# Substitutions in a minibinder against an SRPBCC family protein

The target was an SRPBCC family protein from Alphaproteobacteria.

Target sequence: MTDAIQKTIEIKAPVERVWGALTDHEEFGAWFRVRLDGPFVVGGMSRGRMTYPGYENYPWDARVLVMDAPRLFAFEWPHIEAPDEDPDRAAWTRVEFRLEPTPAGTRLTVTESGFDALPPDRRVEFMRRNEGGWAIQLENIKAHVAG

Starting binder sequence: GSASLIKKLEEAFEKVMRPFEKLEALEDKGDKGDAKKRRKLRDEFWDALMEFVAAFERVMDDDDVSDEDEAYAAELFDRATDMMFPIIFAMRNQ

The two are predicted to dock like this:
């Protein structure tokens, strides 16, 4: 049927506030738990390291694809298994954040797609993991914006 | 009403904690000889986690839930996800 994850959450905040939480690299890092080396630049690589204790040697790498303020932020990122693995040899998926204003605030939809590049057995497992991860991270974004 | 939603949230939390603690124990030992047991526990964990997040969202989206109950639910969610982060992250980025 689908090789994409899609999750939607309603946030009681203006679309510009939610956009800032997604696209300011320090705010993104706060809710995602990553230290980013610098701002997101369309067409460039975003790099950093995870901030959770014990995971500091795991890299963040993402190619920034779209920053259409305030409605669409997209990047692609590799699925690597070890911190020294070559990301150019990994499967990459696309992550999209779409923001729609609502009378009560913002509807935020995350879509991750491109899992068909993974072997079928690994695809199902990775999609379940990322589905759980996005369910949690959408709540983290919502809480970050509220606080 | 809101007492029912909080009770369901607490029940969902307990359901996720059972497979989580077993997975954590297996990772502490570093024993790779139980691949089928790990796979079953992971499936149980992910299913329970999705139910827990759904239960949390029901509390936070209900207009009749008190501020105190929302604060309690948020605290429980933060503690649970901080506790589980190593397993969620390791599974996601392996």
């Amino acid at each position: 049927m689908t090789d994409a994850i899609q999750k939607t959450i309603e946030i009681k905040a203006p679309v510009e506030r939610v956009w800032g939480a997604l696209t300011d690299h320090e705010e993104f890092g706060a809710w995602f738990r990553v230290r980013l080396d610098g701002p997101f630049v369309v067409g460039g690589m975003s790099r950093g390291r995870m901030t959770y204790p014990g995971y500091e040697n795991y890299p963040w790498d993402a190619r920034v694809l779209v920053m259409d303020a305030p409605r669409l932020f997209a990047f692609e990122w590799p699925h690597i298994e070890a911190p020294d693995e070559d990301p150019d040899r990994a499967a990459w998926t696309r992550v999209e954040f779409r923001l729609e204003p609502t009378p009560a605030g913002t509807r935020l939809t995350v879509t991750e797609s491109g899992f068909d590049a993974l072997p079928p057995d690994r695809r199902v497992e990775f999609m379940r993991r990322n589905e759980g991860g996005w369910a949690i991270q959408l709540e983290n974004i919502k809480a970050h914006v509220a606080g | 009403g809101s007492a029912s939603l909080i009770k369901k949230l607490e029940e969902a939390f307990e359901k996720v904690m059972r497979p989580f603690e077993k997975l954590e124990a297996l990772e502490d030992k570093g024993d790779k000889g139980d691949a089928k047991k790990r796979r079953k526990l992971r499936d149980e964990f992910w299913d329970a986690l999705m139910e827990f997040v759904a239960a949390f969202e029901r509390v936070m989206d209900d207009d009749d839930v008190s501020d105190e109950d929302e604060a309690y639910a948020a605290e429980l969610f933060d503690r649970a996800t901080d506790m589980m982060f190593p397993i969620i992250f390791a599974m996601r980025n392996q």

All structures and outcomes here came from a structural model and, though plausible, have not been checked by experiment.

## Round 1: position 57

Changing glutamate 57 to arginine, in the binder's second helix, came out far ahead in the prediction. Glu57 had sat close to the target's Glu139, placing like charges together. Arg57 formed a salt bridge with that glutamate, packed against the target's Ile9 and hydrogen-bonded to the backbone of its Thr8. The pose shifted, and binder Arg39 gained contacts with target Asp121 and Glu125. Replacing repulsion with attraction probably drove the gain, and this design became the baseline.

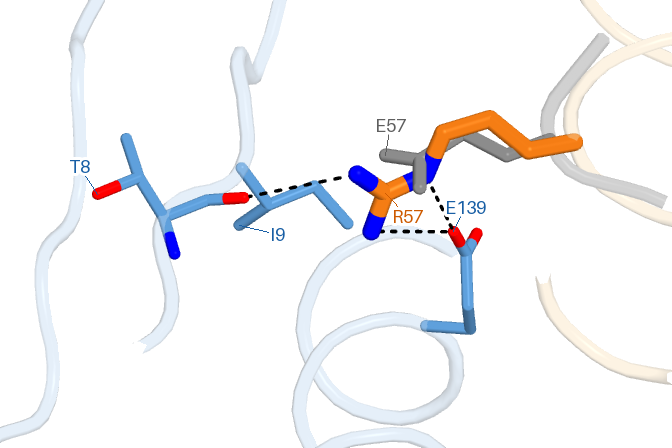
Glutamate 57 to arginine beside target Thr8, Ile9 and Glu139, with the old side chain gray, the new one orange and target residues blue. Here and below, any dashes link polar atoms that lie close in one sampled model; the text follows the consensus of the predictions, so the two can differ.

## Round 2: position 77

The substitution of phenylalanine 77 to tyrosine, in the third helix, was predicted to be very damaging. Both rings packed against the target's Ile136 and Glu139, and tyrosine added hydrogen bonds to its Asn140 and the Ile136 backbone. Elsewhere, binder Arg39 lost its hydrogen bond to target Asp121 and its packing against Glu125. Accommodating the hydroxyl may have cost more than the new bonds returned. Phe77 stayed.

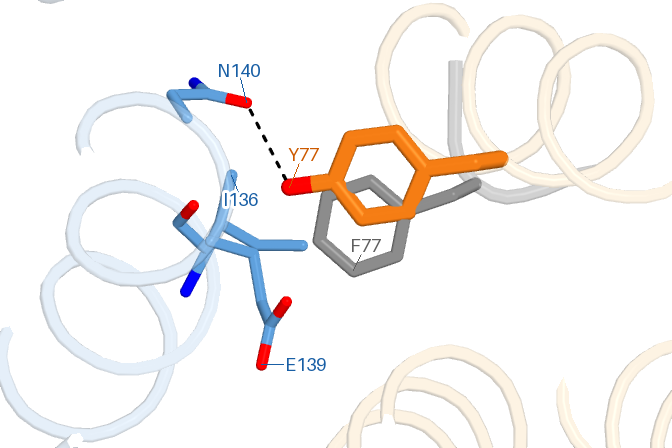
Phenylalanine 77 to tyrosine, with target Ile136, Glu139 and Asn140.

## Round 3: positions 57 and 77

Together, arginine 57 to valine and phenylalanine 77 to glycine were predicted to be tolerated, with little net change. Val57 touched the target's Glu139 but lacked the salt bridge and the reach to Thr8 and Ile9, while Gly77 only grazed target Ile136. New contacts may have compensated: binder Asp78 paired with target Arg33, and binder Thr81 hydrogen-bonded to target Asn140. The result suggested that removing the negative charge at 57 had mattered more than adding a positive one, though the second substitution clouded that reading. Neither was kept.

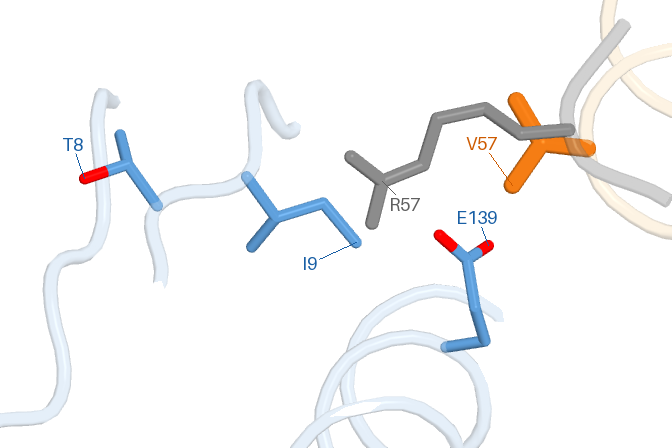
Arginine 57 to valine, with target Thr8, Ile9 and Glu139.

## Round 4: position 92

Replacing a residue in the binder's C-terminal loop, arginine 92 to methionine, was computed to be strongly unfavorable. Arg92 had rested against the target's Tyr58. Met92 instead packed against target Trp77, Asn130, Gly133 and Trp134, with backbone hydrogen bonds to His79 and Asn130. The pose shifted, however, costing binder Arg39 its bonds to target Asp121 and Glu125, and binder Leu49 its contact with target Gly132. The hydrophobic side chain may have gained its new site at the second helix's expense. The baseline retained Arg92.

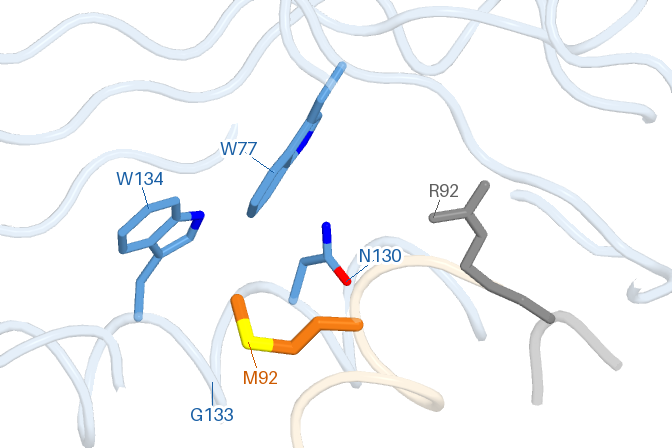
Arginine 92 to methionine, with the old binder laid onto the new pose and target Trp77, Asn130, Gly133 and Trp134 drawn.

## Round 5: position 49

With leucine 49 to alanine, in the second helix, the design fell far behind in the prediction. Leu49 had covered the target's Gly132 and Ile136, and with alanine the model could not place the binder reliably. Glycine leaves a hollow on a helix surface, which leucine presumably filled while meeting the neighboring isoleucine. Alanine was probably too short for that, and it was discarded.

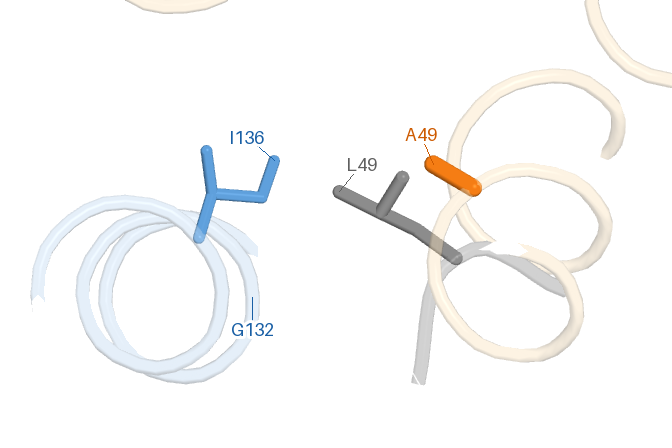
Leucine 49 to alanine, with target Gly132 and Ile136.

## Round 6: position 89

In the third helix, phenylalanine 89 to valine was computed to be about neutral. Phe89 had packed against the target's Met50, Tyr55 and Tyr58, and valine reached only the tyrosines. Nearby, the binder lost some contacts with target Tyr52 but gained a salt bridge from its Asp78 to target Arg33. A large ring appeared dispensable here, though Phe89 remained in the baseline.

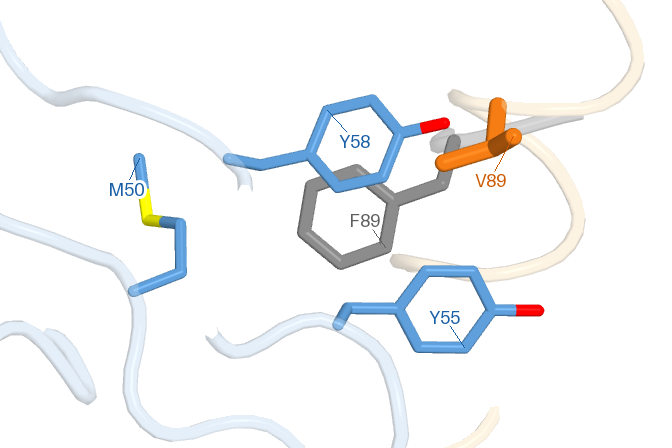
Phenylalanine 89 to valine, with target Met50, Tyr55 and Tyr58.

## Round 7: position 50

The binder's methionine 50 to leucine, in the second helix, was predicted to be advantageous. Methionine had touched the target's Lys7, Glu131 and Ala135, whereas leucine touched only Glu131, and the third helix also shed some packing. The contacts therefore did not explain the gain. Leucine's lower flexibility might have helped, since a less mobile side chain pays less to settle into an interface. Leu50 joined the baseline.

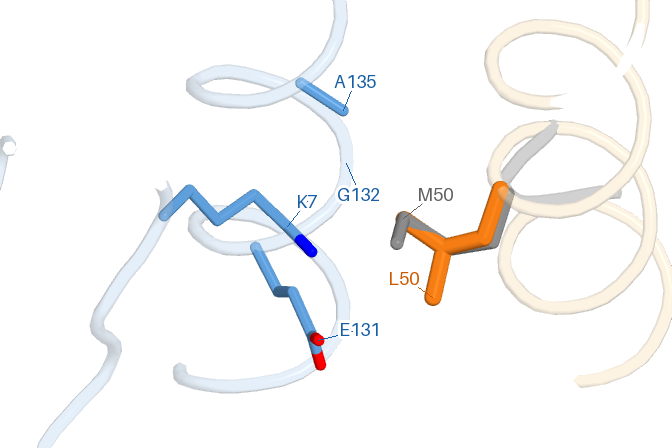
Binder methionine 50 to leucine, with target Lys7, Glu131, Gly132 and Ala135.

## Round 8: position 46

Changing tryptophan 46 to aspartate, also in the second helix, came out far behind in the prediction. Trp46 had lain across the target's Arg128, Arg129 and Gly132. Aspartate still touched both arginines, but formed no salt bridge with them and lost Gly132. Although an acid might seem suited to arginines, this site apparently preferred a broad ring that could cover their long side chains and the glycine. Trp46 was retained.

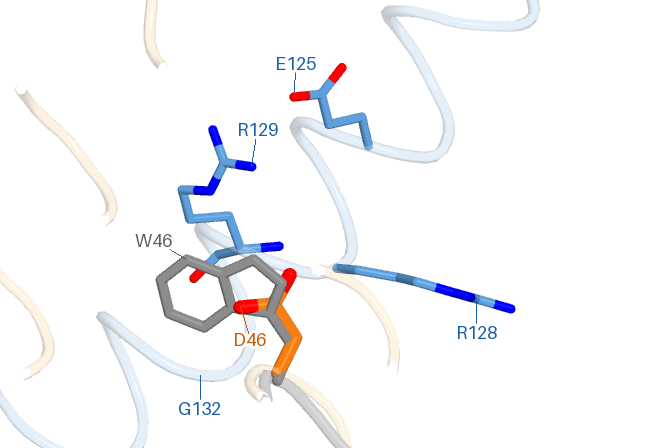
Tryptophan 46 to aspartate, with target Glu125, Arg128, Arg129 and Gly132.

## Round 9: positions 49 and 57

The pair leucine 49 to tyrosine and arginine 57 to glycine was computed to be highly unfavorable. Leu49 had packed against target Gly132 and Ile136, and Arg57 had engaged target Thr8, Ile9 and Glu139, but the variant had no dependable pose. Tyrosine may have been too bulky for its site, while glycine removed the salt bridge and could have loosened the helix. Their effects could not be separated, and both were dropped.

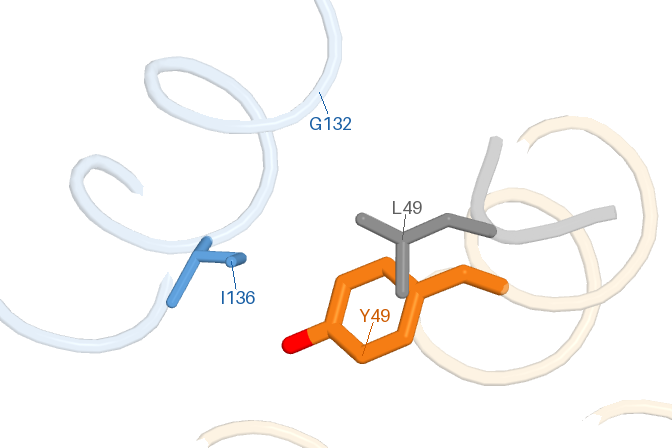
Leucine 49 to tyrosine, with target Gly132 and Ile136.

## Round 10: positions 85 and 86

Two third-helix substitutions, phenylalanine 85 to valine and proline 86 to arginine, came out ahead in the prediction. Phe85 had contacted the target's Tyr52, and Val85 reached both Tyr52 and Tyr55. Pro86 had packed against that same Tyr55, which Arg86 hardly met. Binder Met84 and Ala90 gained packing against target Gly133 and Tyr55, respectively. Valine may have fitted the tyrosines better, or removing proline may have relaxed the helix. Neither could be credited alone, and both entered the baseline.

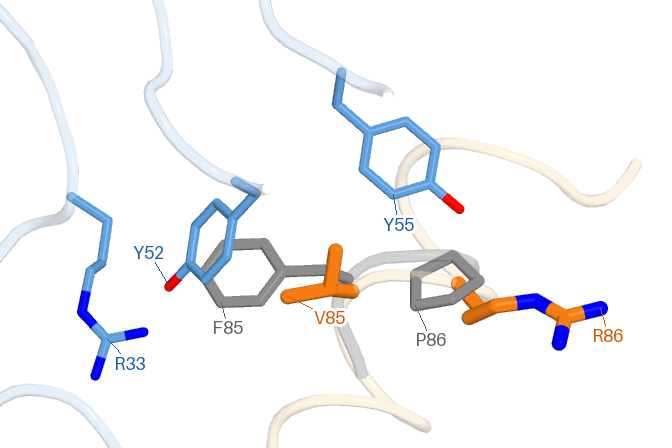
Phenylalanine 85 to valine and proline 86 to arginine, with target Arg33, Tyr52 and Tyr55.

## Round 11: position 56

The model predicted that phenylalanine 56 to leucine, in the second helix, would be tolerated without real gain. The ring had packed against the target's Glu139, which leucine scarcely reached. Binder Arg57 also lost its packing there but kept the salt bridge, so nonpolar contact with this glutamate seemed to matter little. The baseline was unchanged.

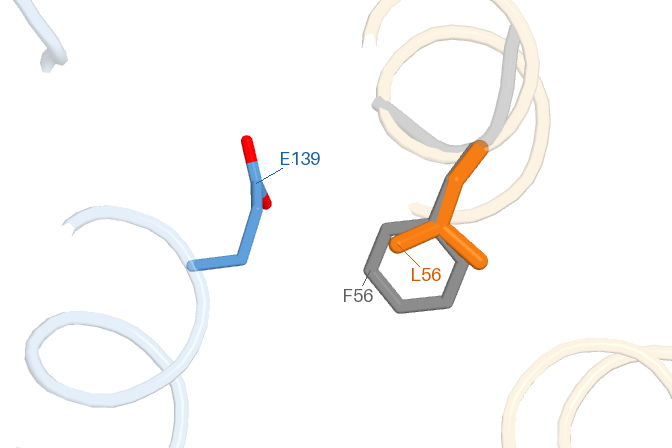
Phenylalanine 56 to leucine, with target Glu139.

## Round 12: positions 84 and 89

Combining methionine 84 to threonine with phenylalanine 89 to serine left the prediction roughly level. In the third helix, Thr84 kept methionine's contact with target Ile136 but lost Gly133. Ser89 gave up the ring's packing against target Met50 and Tyr58, while still touching Tyr55 and hydrogen-bonding to Tyr58. A salt bridge from binder Arg39 to target Glu125 may have offset some losses. Neither substitution was carried forward.

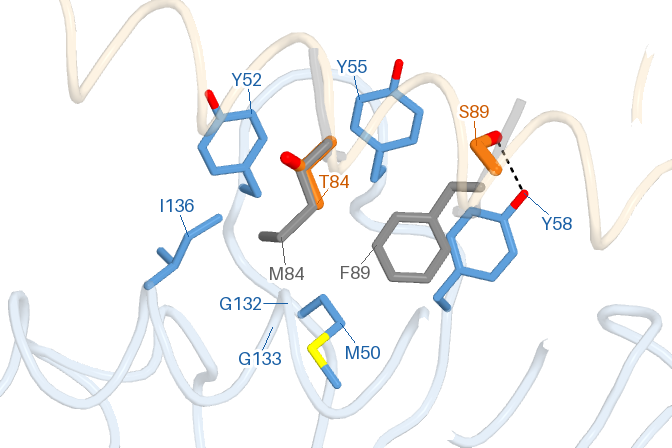
Methionine 84 to threonine and phenylalanine 89 to serine, with target residues including Met50, Tyr55, Tyr58, Gly133 and Ile136.

## Round 13: positions 53 and 85

Making valine 53 to tyrosine alongside valine 85 to isoleucine was predicted to be severely damaging. In the second helix, Val53 had packed against target Ala135, Ile136 and Glu139, and tyrosine lost Glu139. Ile85 kept valine's contacts with target Tyr52 and Tyr55. Binder Trp46 lost its contact with target Gly132, and binder Arg57 its packing against Glu139. A bulky Tyr53 crowding the interface was the likelier cause, although it was never tested alone. Both valines stayed.

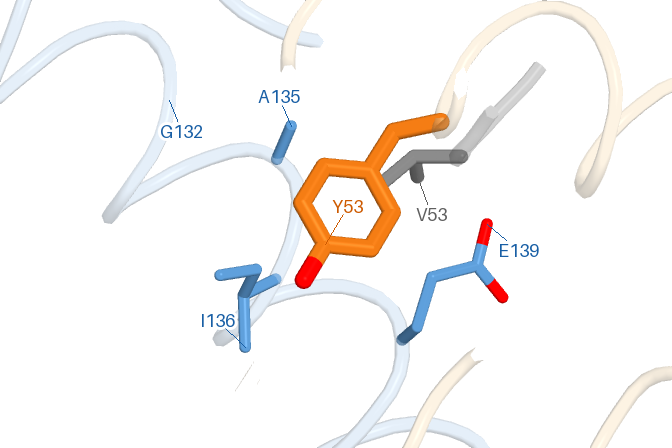
Valine 53 to tyrosine, with target Gly132, Ala135, Ile136 and Glu139.

## Round 14: position 1

At the binder's N-terminus, glycine 1 to serine was computed to make essentially no difference. Neither residue made lasting contact with the target, which probably explained the indifference. Gly1 was kept.

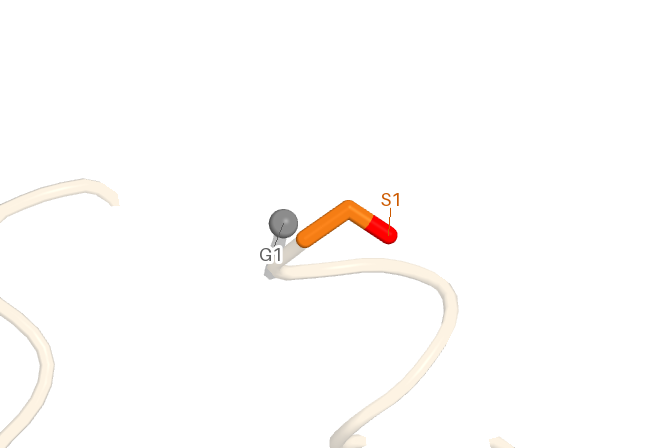
Glycine 1 to serine, with no target residue near enough to draw.

## Round 15: position 93

In the C-terminal loop, asparagine 93 to aspartate was predicted to be tolerated, finishing about even with the baseline. Asn93 had hydrogen-bonded to the target's Glu81 and Arg129. Aspartate held no stable contact, perhaps because Glu81 repelled it, while binder Arg92 gained a hydrogen bond to target Tyr58. Such bonds from a loop seemed easily traded, and Asn93 remained.

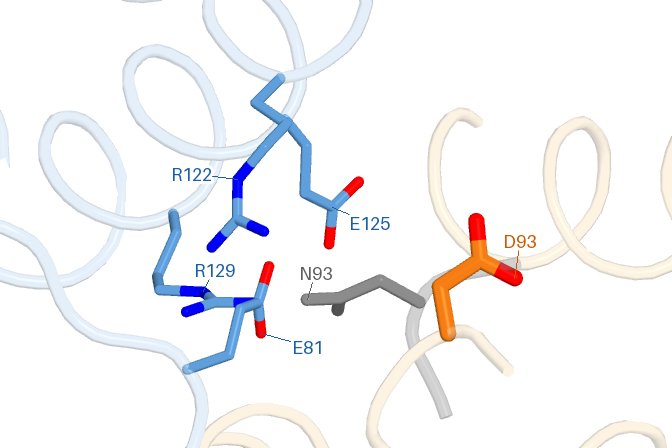
Asparagine 93 to aspartate, with target Glu81, Arg122, Glu125 and Arg129.

## Round 16: position 90

Alanine 90 to valine, at the end of the third helix, came out neither ahead nor behind in the prediction. Both side chains packed against the target's Tyr55, and the extra bulk found no new partner. The baseline kept alanine.

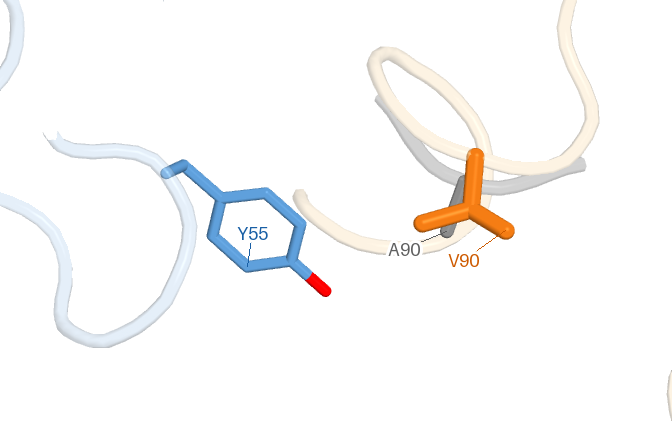
Alanine 90 to valine, with target Tyr55.

## Round 17: position 94

Shortening the C-terminal side chain, glutamine 94 to asparagine, had no appreciable computed effect. Neither amide engaged the target consistently, and the substitution was not adopted.

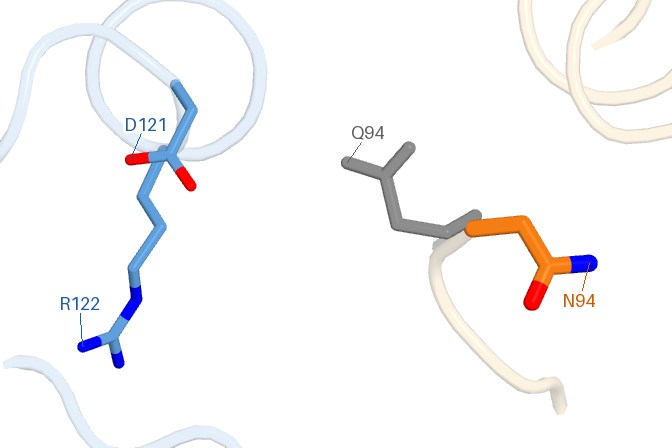
Glutamine 94 to asparagine, with target Asp121 and Arg122.

## The best design and what the target favored

The best design was the baseline from round 10, carrying glutamate 57 to arginine, methionine 50 to leucine, phenylalanine 85 to valine and proline 86 to arginine. It came out far ahead of the starting binder in the prediction, with a confidently modelled interface.

Final binder sequence: GSASLIKKLEEAFEKVMRPFEKLEALEDKGDKGDAKKRRKLRDEFWDALLEFVAAFRRVMDDDDVSDEDEAYAAELFDRATDMMVRIIFAMRNQ

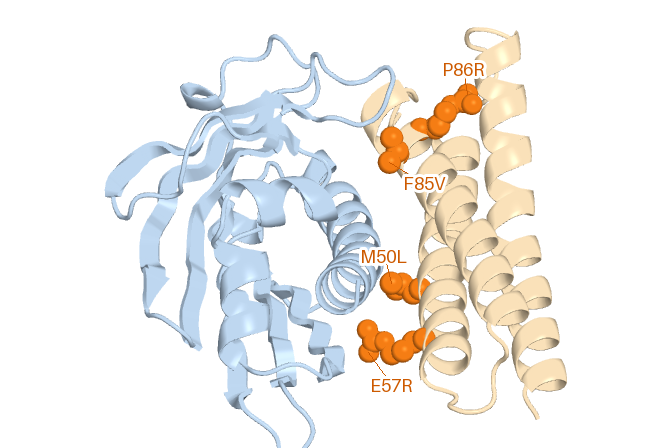
The whole final complex, with the target pale blue, the binder pale orange and the side chains that differ from the start as orange spheres.

The predictions favored closely fitted nonpolar side chains along the target's helical surface from Arg128 to Glu139. In the binder, that meant a broad aromatic at 46, leucine at 49 over target Gly132 and Ile136, leucine rather than methionine at 50, and probably a compact residue at 53.

Complementary charges flanked this core. Binder Arg57 paired with target Glu139, where avoiding an acid seemed to matter most. Salt bridges from binder Arg42, Asp43, Asp47 and Asp61 to target Glu125, Arg128 and Lys142 were present in both the starting and final designs, but these positions were never varied.

Against target Tyr52 and Tyr55, the predictions favored binder Val85 with arginine replacing Pro86, judged only as a pair. Binder positions 56, 84, 89, 90, 93 and both termini tolerated the changes tried. They disfavored aspartate at 46, alanine at 49, tyrosine at 77, methionine at 92 and, less certainly, tyrosine at 49 or 53. Extra contacts at one position were no guarantee of a better prediction, particularly when the second helix lost contacts in exchange.